The target is the chaperone NapD from Pseudomonadota.

Target sequence: MSRYNVCGVLVHARGEKAAGVAELLREMPGTEVHSVTDDGRLVVTVEDTEEQLAIDTISKLADVAGVISTSLVYHEFDDGESGENDESTGAVTAH

Starting nanobody (VHH), numbered sequentially along the chain: QVQLQESGGGLVQAGGSLRLSCAASGNILNFFPTGWYRQAPGKEREFVAGISFDGRTKYADSVKGRFTISRDNAKNTVYLQMNSLKPEDTAVYYCAVSRYGYVDNEEDVAYWGQGTQVTVSS

The two are predicted to dock like this:
Amino acid sequence: MSRYNVCGVLVHARGEKAAGVAELLREMPGTEVHSVTDDGRLVVTVEDTEEQLAIDTISKLADVAGVISTSLVYHEFDDGESGENDESTGAVTAH
Amino acid sequence: QVQLQESGGGLVQAGGSLRLSCAASGNILNFFPTGWYRQAPGKEREFVAGISFDGRTKYADSVKGRFTISRDNAKNTVYLQMNSLKPEDTAVYYCAVSRYGYVDNEEDVAYWGQGTQVTVSS
Repeated sequence: MSRYNVCGVLVHARGEKAAGVAELLREMPGTEVHSVTDDGRLVVTVEDTEEQLAIDTISKLADVAGVISTSLVYHEFDDGESGENDESTGAVTAH
Repeated sequence: QVQLQESGGGLVQAGGSLRLSCAASGNILNFFPTGWYRQAPGKEREFVAGISFDGRTKYADSVKGRFTISRDNAKNTVYLQMNSLKPEDTAVYYCAVSRYGYVDNEEDVAYWGQGTQVTVSS
């Protein structure tokens, strides 16, 4: 059974730069942008790929031009045993 | 590449204390479980203590009540306070970051530090 690792990340960028940030994030391995607001909130998922682990991708998110901050909203993984889905305590969906 | 940097190791007499630090490049310690393993000469590396991203802690039975793991999110640093040290605590201590939700499973560790020597003299 394959293992996977998916992190839900809230990315905050300046509103006028949000579309450009979204394009940059979509180029990153295992990264999908699910929504972008006019005021600069981006809902993003990052997962492991064969070339790059999610942990490496997340370590680079704050360095993307136009990003003000990043926050974890959930962390889902499968250790190959039971398919257990474990959300972080204190992870809160922003908006 | 993520880098983990341990510090705080050294030589101490039995009954003494040390505090280990692990600082990470990037902002990953707030996202992934972090902890310590140790390896004494001639033994397998073993889990010592871990802290999840939500602050829950876990300890090996041999260190409960003596060691305390904590995290400073602003400094992207995890600490291991080691009190009441015993000669059997002598080992190289490694910082570890898990790619998944658990740090006490060595197979899930994504990054290791280079290790810091702790030596407890009798």

All structures and effects on binding described here are computed, and none has been measured.

## Round 1: F31K and N105D

It would seem that changing the binder by F31K and N105D lowers its predicted affinity relative to the starting design. In CDR1, F31 rests against target V9, I58, S71 and L72, while N105 in CDR3 has no steady partner. The variant cannot be placed reliably, though a charged lysine plausibly suits this largely nonpolar patch poorly. The starting design remains the template, the best design so far, on which each round builds.

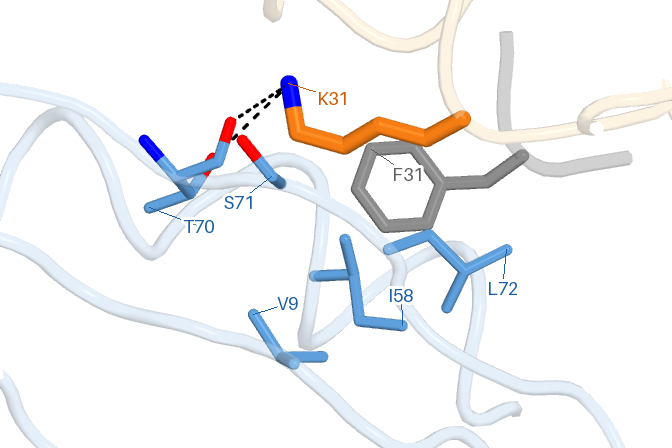
F31K is shown with target V9, I58, T70, S71 and L72, with the old side chain gray, the new one orange and the target's residues blue. Only one of the repeated predictions is pictured each time, with dashes for its possible hydrogen bonds; the text follows the consensus of the predictions, so the two can differ.

## Round 2: P33A and S52N

Engineered into the template, P33A and S52N tighten predicted binding. Neither position, in CDR1 and CDR2 respectively, holds a steady target contact before or after. Elsewhere, binder N105 gains a hydrogen bond to target E81, while binder Y100 and D108 lose their packing and salt bridge, respectively, with target R3. These contacts do not clearly explain the gain. Both changes are carried forward.

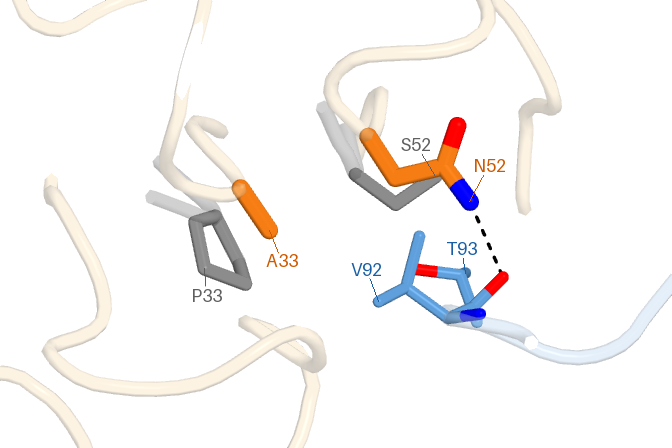
S52N and P33A are shown with target V92 and T93.

## Round 3: F53V and K58N

For the CDR2 variant F53V with K58N, the prediction is a much tighter binder. Valine keeps the phenylalanine's contact with target L72, so a small nonpolar side chain appears sufficient there. Binder position 58 stays out of steady contact. Binder D108 comes to lie against target D79, and the backbone of binder F31 loses a hydrogen bond to target H75. Neither change can be credited alone, and both enter the template.

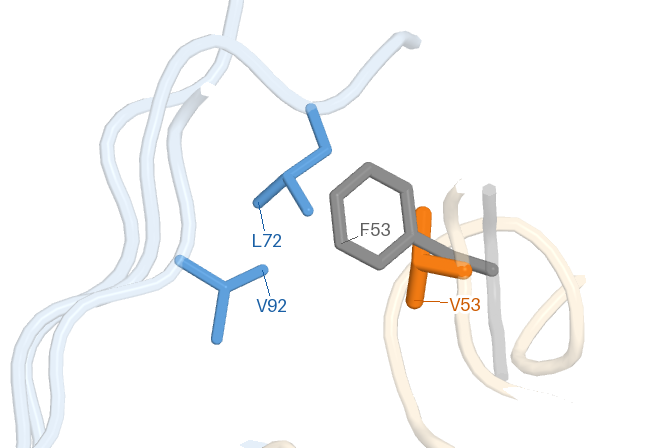
F53V is shown with target L72 and V92.

## Round 4: N30K and N52I

The changes N30K and N52I appear to raise predicted affinity. In CDR1, N30 only grazes target L72, whereas the longer lysine donates a hydrogen bond to the backbone of target T70. Binder N27 loses its own bond to T70, so this is more an exchange than an addition. Position 52 still has no steady contact, leaving the source of the gain uncertain. Both changes are kept.

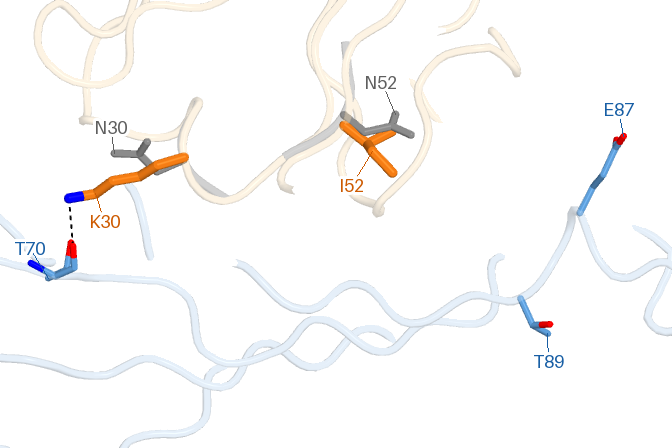
N30K and N52I are shown with target T70, E87 and T89.

## Round 5: I52N and D104S

Introduced into the template, I52N and D104S greatly loosen predicted binding. The restored asparagine remains out of steady contact, and the CDR3 serine only brushes target D79. The backbones of binder F31 and G101 gain hydrogen bonds to target H75, while binder D108 leaves D79. The contacts offer little explanation for so large a loss, and the template stands.

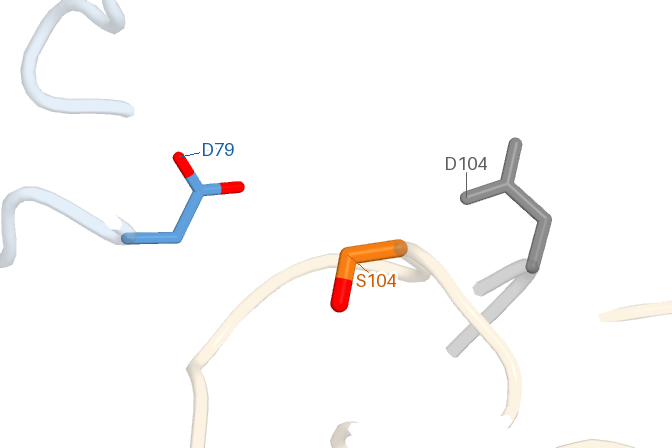
D104S is shown with target D79, with the old binder laid onto the new pose.

## Round 6: R99L and A110Y

The CDR3 variant with R99L and A110Y is predicted to bind far more loosely and is dropped. Binder R99, although near the like charge of target R3, makes a backbone hydrogen bond to target N5 and lies against L53. Binder A110 touches I55 on the target helix. No reliable pose emerges for the variant. Tyrosine may be too large for the alanine's place, but losing the arginine could matter as much.

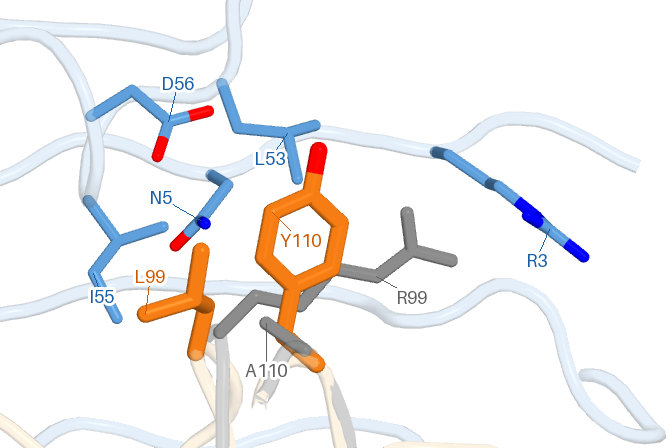
R99L and A110Y are shown with target R3, N5, L53, I55 and D56, with the variant laid onto the earlier design's pose.

## Round 7: F32Y and D54G

It would seem that F32Y with D54G leaves predicted affinity much lower. In CDR1, tyrosine retains the phenylalanine's contacts with target C7, I55, I58 and H75 and adds a hydrogen bond to the I55 backbone. In CDR2, glycine gives up the aspartate's faint contact with target V92 and T93, and binder D108 again leaves target D79. Burying a hydroxyl may cost more than its bond returns, or glycine may loosen the loop. Neither change is kept.

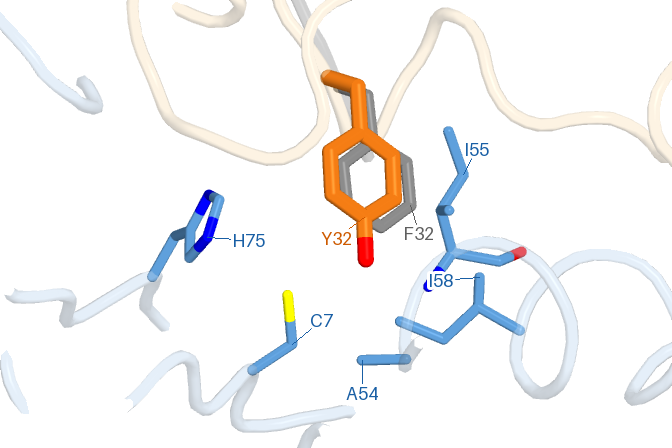
F32Y is shown with target C7, A54, I55, I58 and H75.

## Round 8: D54A and Y100R

Built into the template, D54A and Y100R sharply weaken predicted binding. In CDR3, Y100 lies across target N5, F77 and D79. Arginine keeps F77, contacts D78 and hydrogen-bonds to the backbones of target Y4 and D78, but gives up N5 and D79. Binder A54 only skims target G90, and binder D108 loses D79. The new polar bonds may be a poor substitute for a broad ring. The template is unchanged.

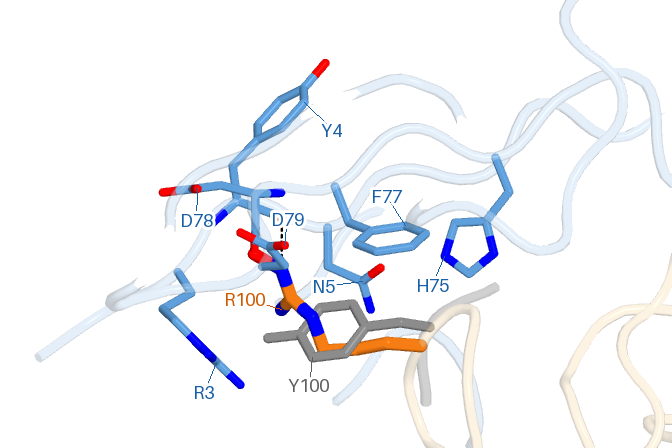
Y100R is shown with target R3, Y4, N5, H75, F77, D78 and D79.

## Round 9: D54V and Y111V

For D54V with Y111V, the predicted outcome is a much looser binder. In CDR3, Y111 covers I55 and D56 on the target helix and hydrogen-bonds to D56, whereas valine scarcely reaches I55. Binder V54 meets target T89, binder I28 and V97 gain helix contacts, and binder D108 loses target D79. The missing tyrosine is a plausible cause, although every pair replacing D54 has fared badly. The variant is set aside.

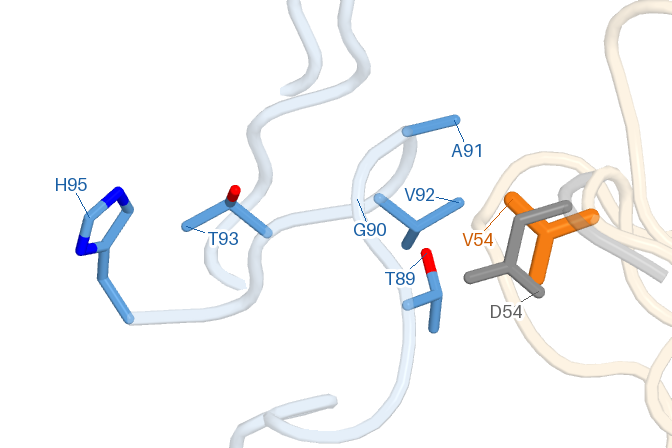
D54V is shown with target T89, G90, A91, V92, T93 and H95.

## Round 10: F31Q and V53L

Together, F31Q and V53L appear to lower predicted affinity greatly. Binder F31 spans target V9, I58, T70, S71 and L72, of which glutamine retains only L72. Leucine at binder position 53 adds target Y74 to L72. The pose shifts: binder F32 reaches L72, K30 loses its bond to target T70, and Y111 stops leaning on target D56. As in round 1, a polar residue seems a poor replacement for F31. The template stays.

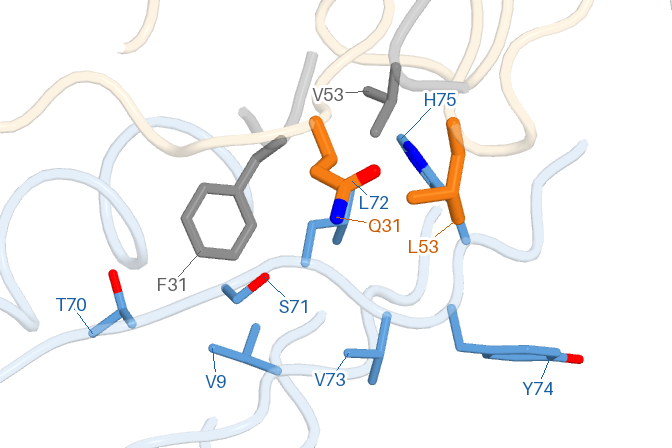
F31Q and V53L are shown with target V9, T70, S71, L72, V73, Y74 and H75.

## Round 11: Y100I and G101D

Placed in the template's CDR3, Y100I and G101D greatly loosen predicted binding. Isoleucine holds target N5 and F77 but not D79, which binder D108 also leaves. Aspartate settles against target H75, where glycine only grazes H75, F77 and V92. Binder F31 gains a backbone bond to H75, and V97 meets target I55. Shorter reach at position 100 or lost backbone freedom at 101 may be responsible. Neither change is retained.

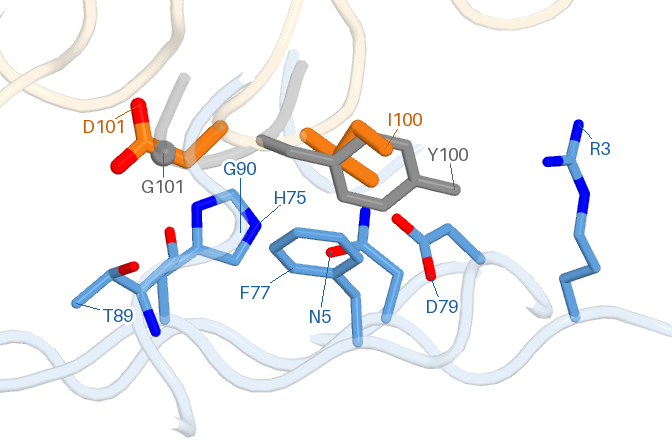
Y100I and G101D are shown with target R3, N5, H75, F77, D79, T89 and G90.

## Round 12: S98H and Y102Q

The CDR3 variant S98H with Y102Q is expected to bind much more weakly and is not adopted. Histidine, like serine, only brushes target I55, and glutamine keeps the tyrosine's contact with target F77. Binder I28, F31 and V97 gain contacts, while D108 loses target D79. The contacts explain little, though an amide may pair less well with F77 than an aromatic ring does.

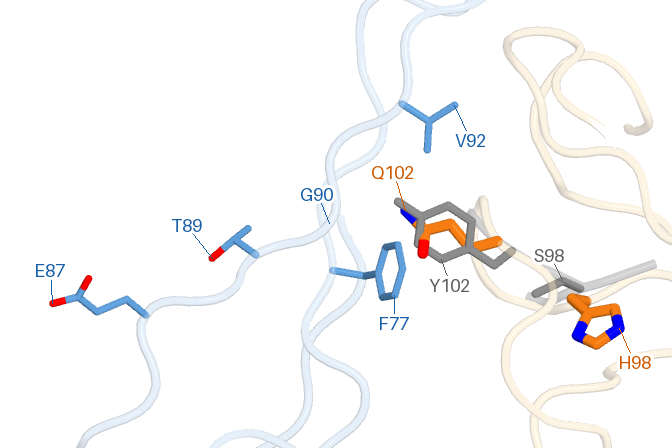
Y102Q and S98H are shown with target F77, E87, T89, G90 and V92.

## Round 13: I28L and E107V

It would seem that I28L and E107V leave predicted affinity lower. In CDR1, leucine keeps the isoleucine's contact with target S59 and adds I55. In CDR3, valine removes a negative charge near target E81 and makes no steady contact. Both look favorable locally, so the contacts do not account for the loss. The template is retained.

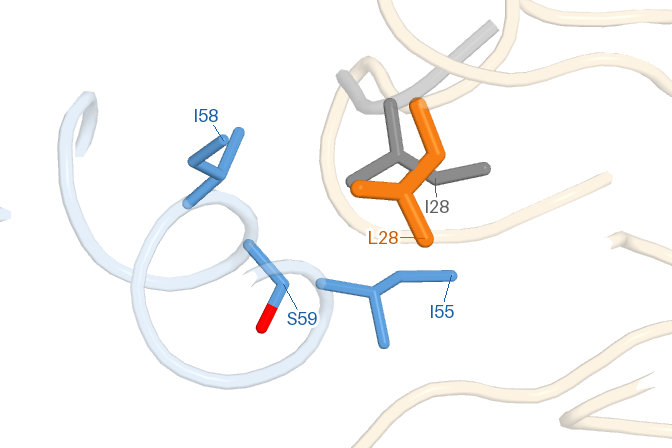
I28L is shown with target I55, I58 and S59.

## Round 14: F32I and R99T

Engineered into the template, F32I and R99T strongly weaken predicted binding, and the variant has no dependable pose. The template's F32 sits among target C7, I55, I58 and H75, while its R99 engages target N5 and L53. Both replacements are smaller and branch near the backbone, so they may fail to fill these spaces. Both are discarded.

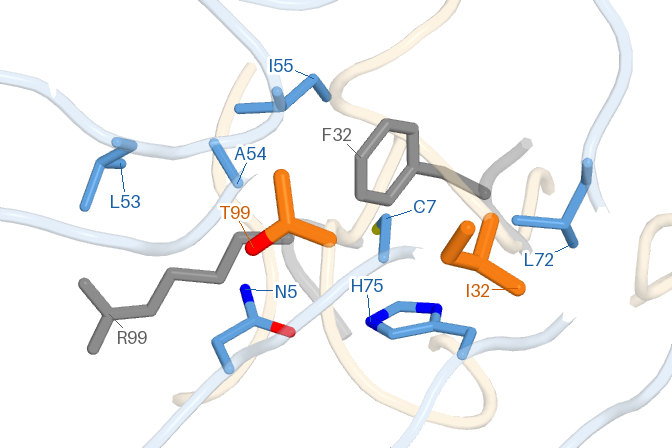
F32I and R99T are shown with target N5, C7, L53, A54, I55, L72 and H75, with the variant laid onto the earlier design's pose.

## Round 15: F32P and Y100R

For F32P with Y100R, the prediction is a far looser binder, whose placement is uncertain. The pair removes both the CDR1 ring that meets the target's helix and strands and the CDR3 ring that covers target N5, F77 and D79. Proline may also distort CDR1. The template is unchanged.

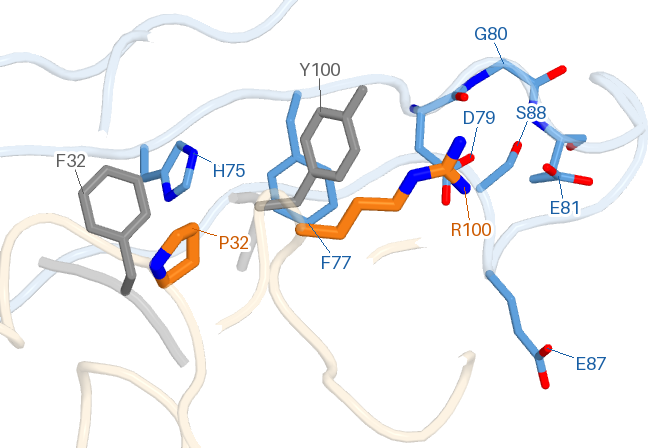
Y100R and F32P are shown with target H75, F77, D79, G80, E81, E87 and S88, with the variant laid onto the earlier design's pose.

## Round 16: K30S and D108K

The changes K30S and D108K appear to leave predicted affinity about where it was. Serine loses the lysine's bond to target T70 and only grazes L72. In CDR3, D108 lies against the like-charged target D79, whereas lysine contacts D79 and E81, bonding to the backbone of the former and forming a salt bridge with the latter. Binder V97 also meets target I55. A gain at this acidic loop may offset a loss in CDR1. The template keeps K30 and D108.

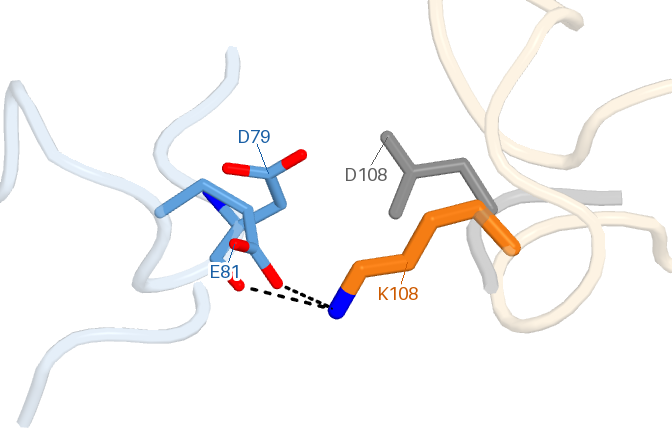
D108K is shown with target D79 and E81.

## Round 17: F32L and G101A

Added to the template, F32L and G101A greatly loosen predicted binding and leave no trustworthy pose. Leucine is nonpolar but lacks the flat ring that F32 sets among target C7, I55, I58 and H75. Alanine adds a methyl where binder G101 passes close to target H75, F77 and V92. Either could disturb the fit, and neither is kept.

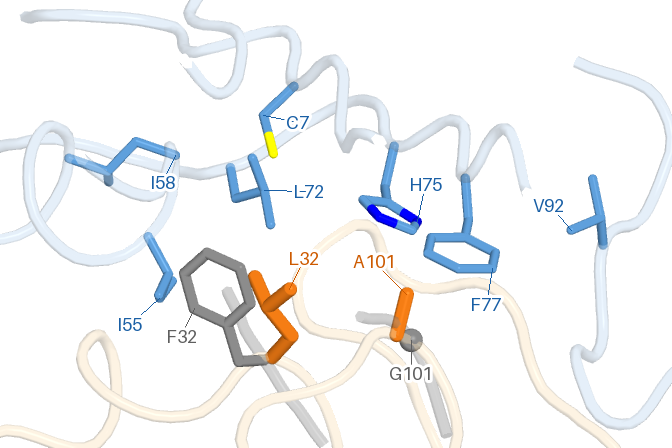
F32L and G101A are shown with target C7, I55, I58, L72, H75, F77 and V92.

## Round 18: Y100N and Y111F

The CDR3 variant Y100N with Y111F is predicted to bind far more loosely and cannot be placed with confidence. Asparagine offers much less surface to target N5, F77 and D79, and phenylalanine lacks the hydroxyl that can bond to target D56. Both losses plausibly contribute. The template stands.

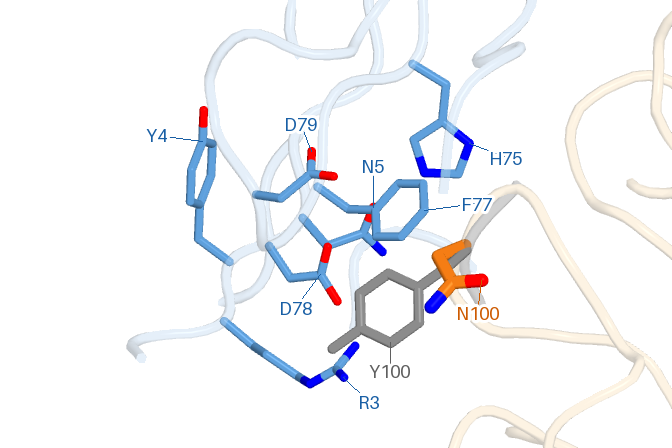
Y100N is shown with target R3, Y4, N5, H75, F77, D78 and D79.

## Round 19: N105K and D108W

It would seem that N105K and D108W leave predicted affinity higher. Tryptophan lies against target D79 and hydrogen-bonds to it, replacing a like charge with a broad ring and a donor. Binder position 105 trades faint contact with target D79 and E81 for faint contact with S88. Binder Y102 gains target G90, and binder E107 no longer sits near E81. Less negative charge facing the acidic loop may explain the gain, though neither change is tested alone. Both are carried forward.

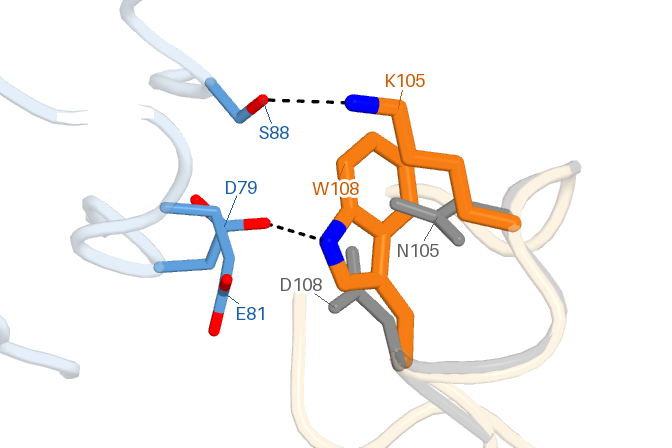
D108W and N105K are shown with target D79, E81 and S88.

## What the predictions favor

The round 19 design is the best overall, with a confidently modelled interface and far tighter predicted binding than the start. It carries N30K, P33A, S52I, F53V, K58N, N105K and D108W.

Final sequence: QVQLQESGGGLVQAGGSLRLSCAASGNILKFFATGWYRQAPGKEREFVAGIIVDGRTNYADSVKGRFTISRDNAKNTVYLQMNSLKPEDTAVYYCAVSRYGYVDKEEWVAYWGQGTQVTVSS

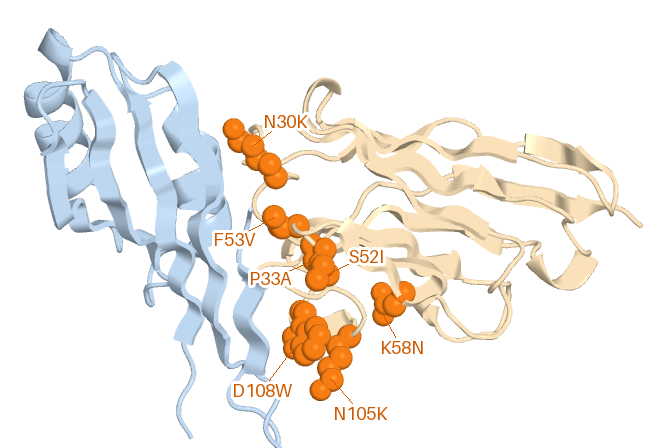
The whole final complex is shown with the target pale blue, the binder pale orange and the side chains that differ from the start as orange spheres.

Because every round pairs its changes, preferences at single positions are inferences. The predictions favor phenylalanines at binder positions 31 and 32, covering the largely nonpolar surface around target C7, V9, I55, I58 and L72. Around them, binder I28 meets target S59, K30 bonds to the T70 backbone, and valine suffices at position 53 against L72.

In CDR3, they favor R99 against target N5 and L53, tyrosines at 100 and 102 around target F77, and glycine at 101. The target helix is met by small nonpolar V97 and A110 at I55 and by Y111, which bonds to D56. Target D79 appears to suit a hydrogen-bond donor at binder position 108, with tryptophan in the best design and lysine tolerated.

The predictions argue against polar or smaller replacements for F31, any tested replacement for F32, Y100 or Y111, and probably an acid at position 108. Binder I52 and D54 are also worth keeping despite little direct contact. Extra hydrogen bonds alone are a poor guide, since several variants gain them and still lose predicted affinity.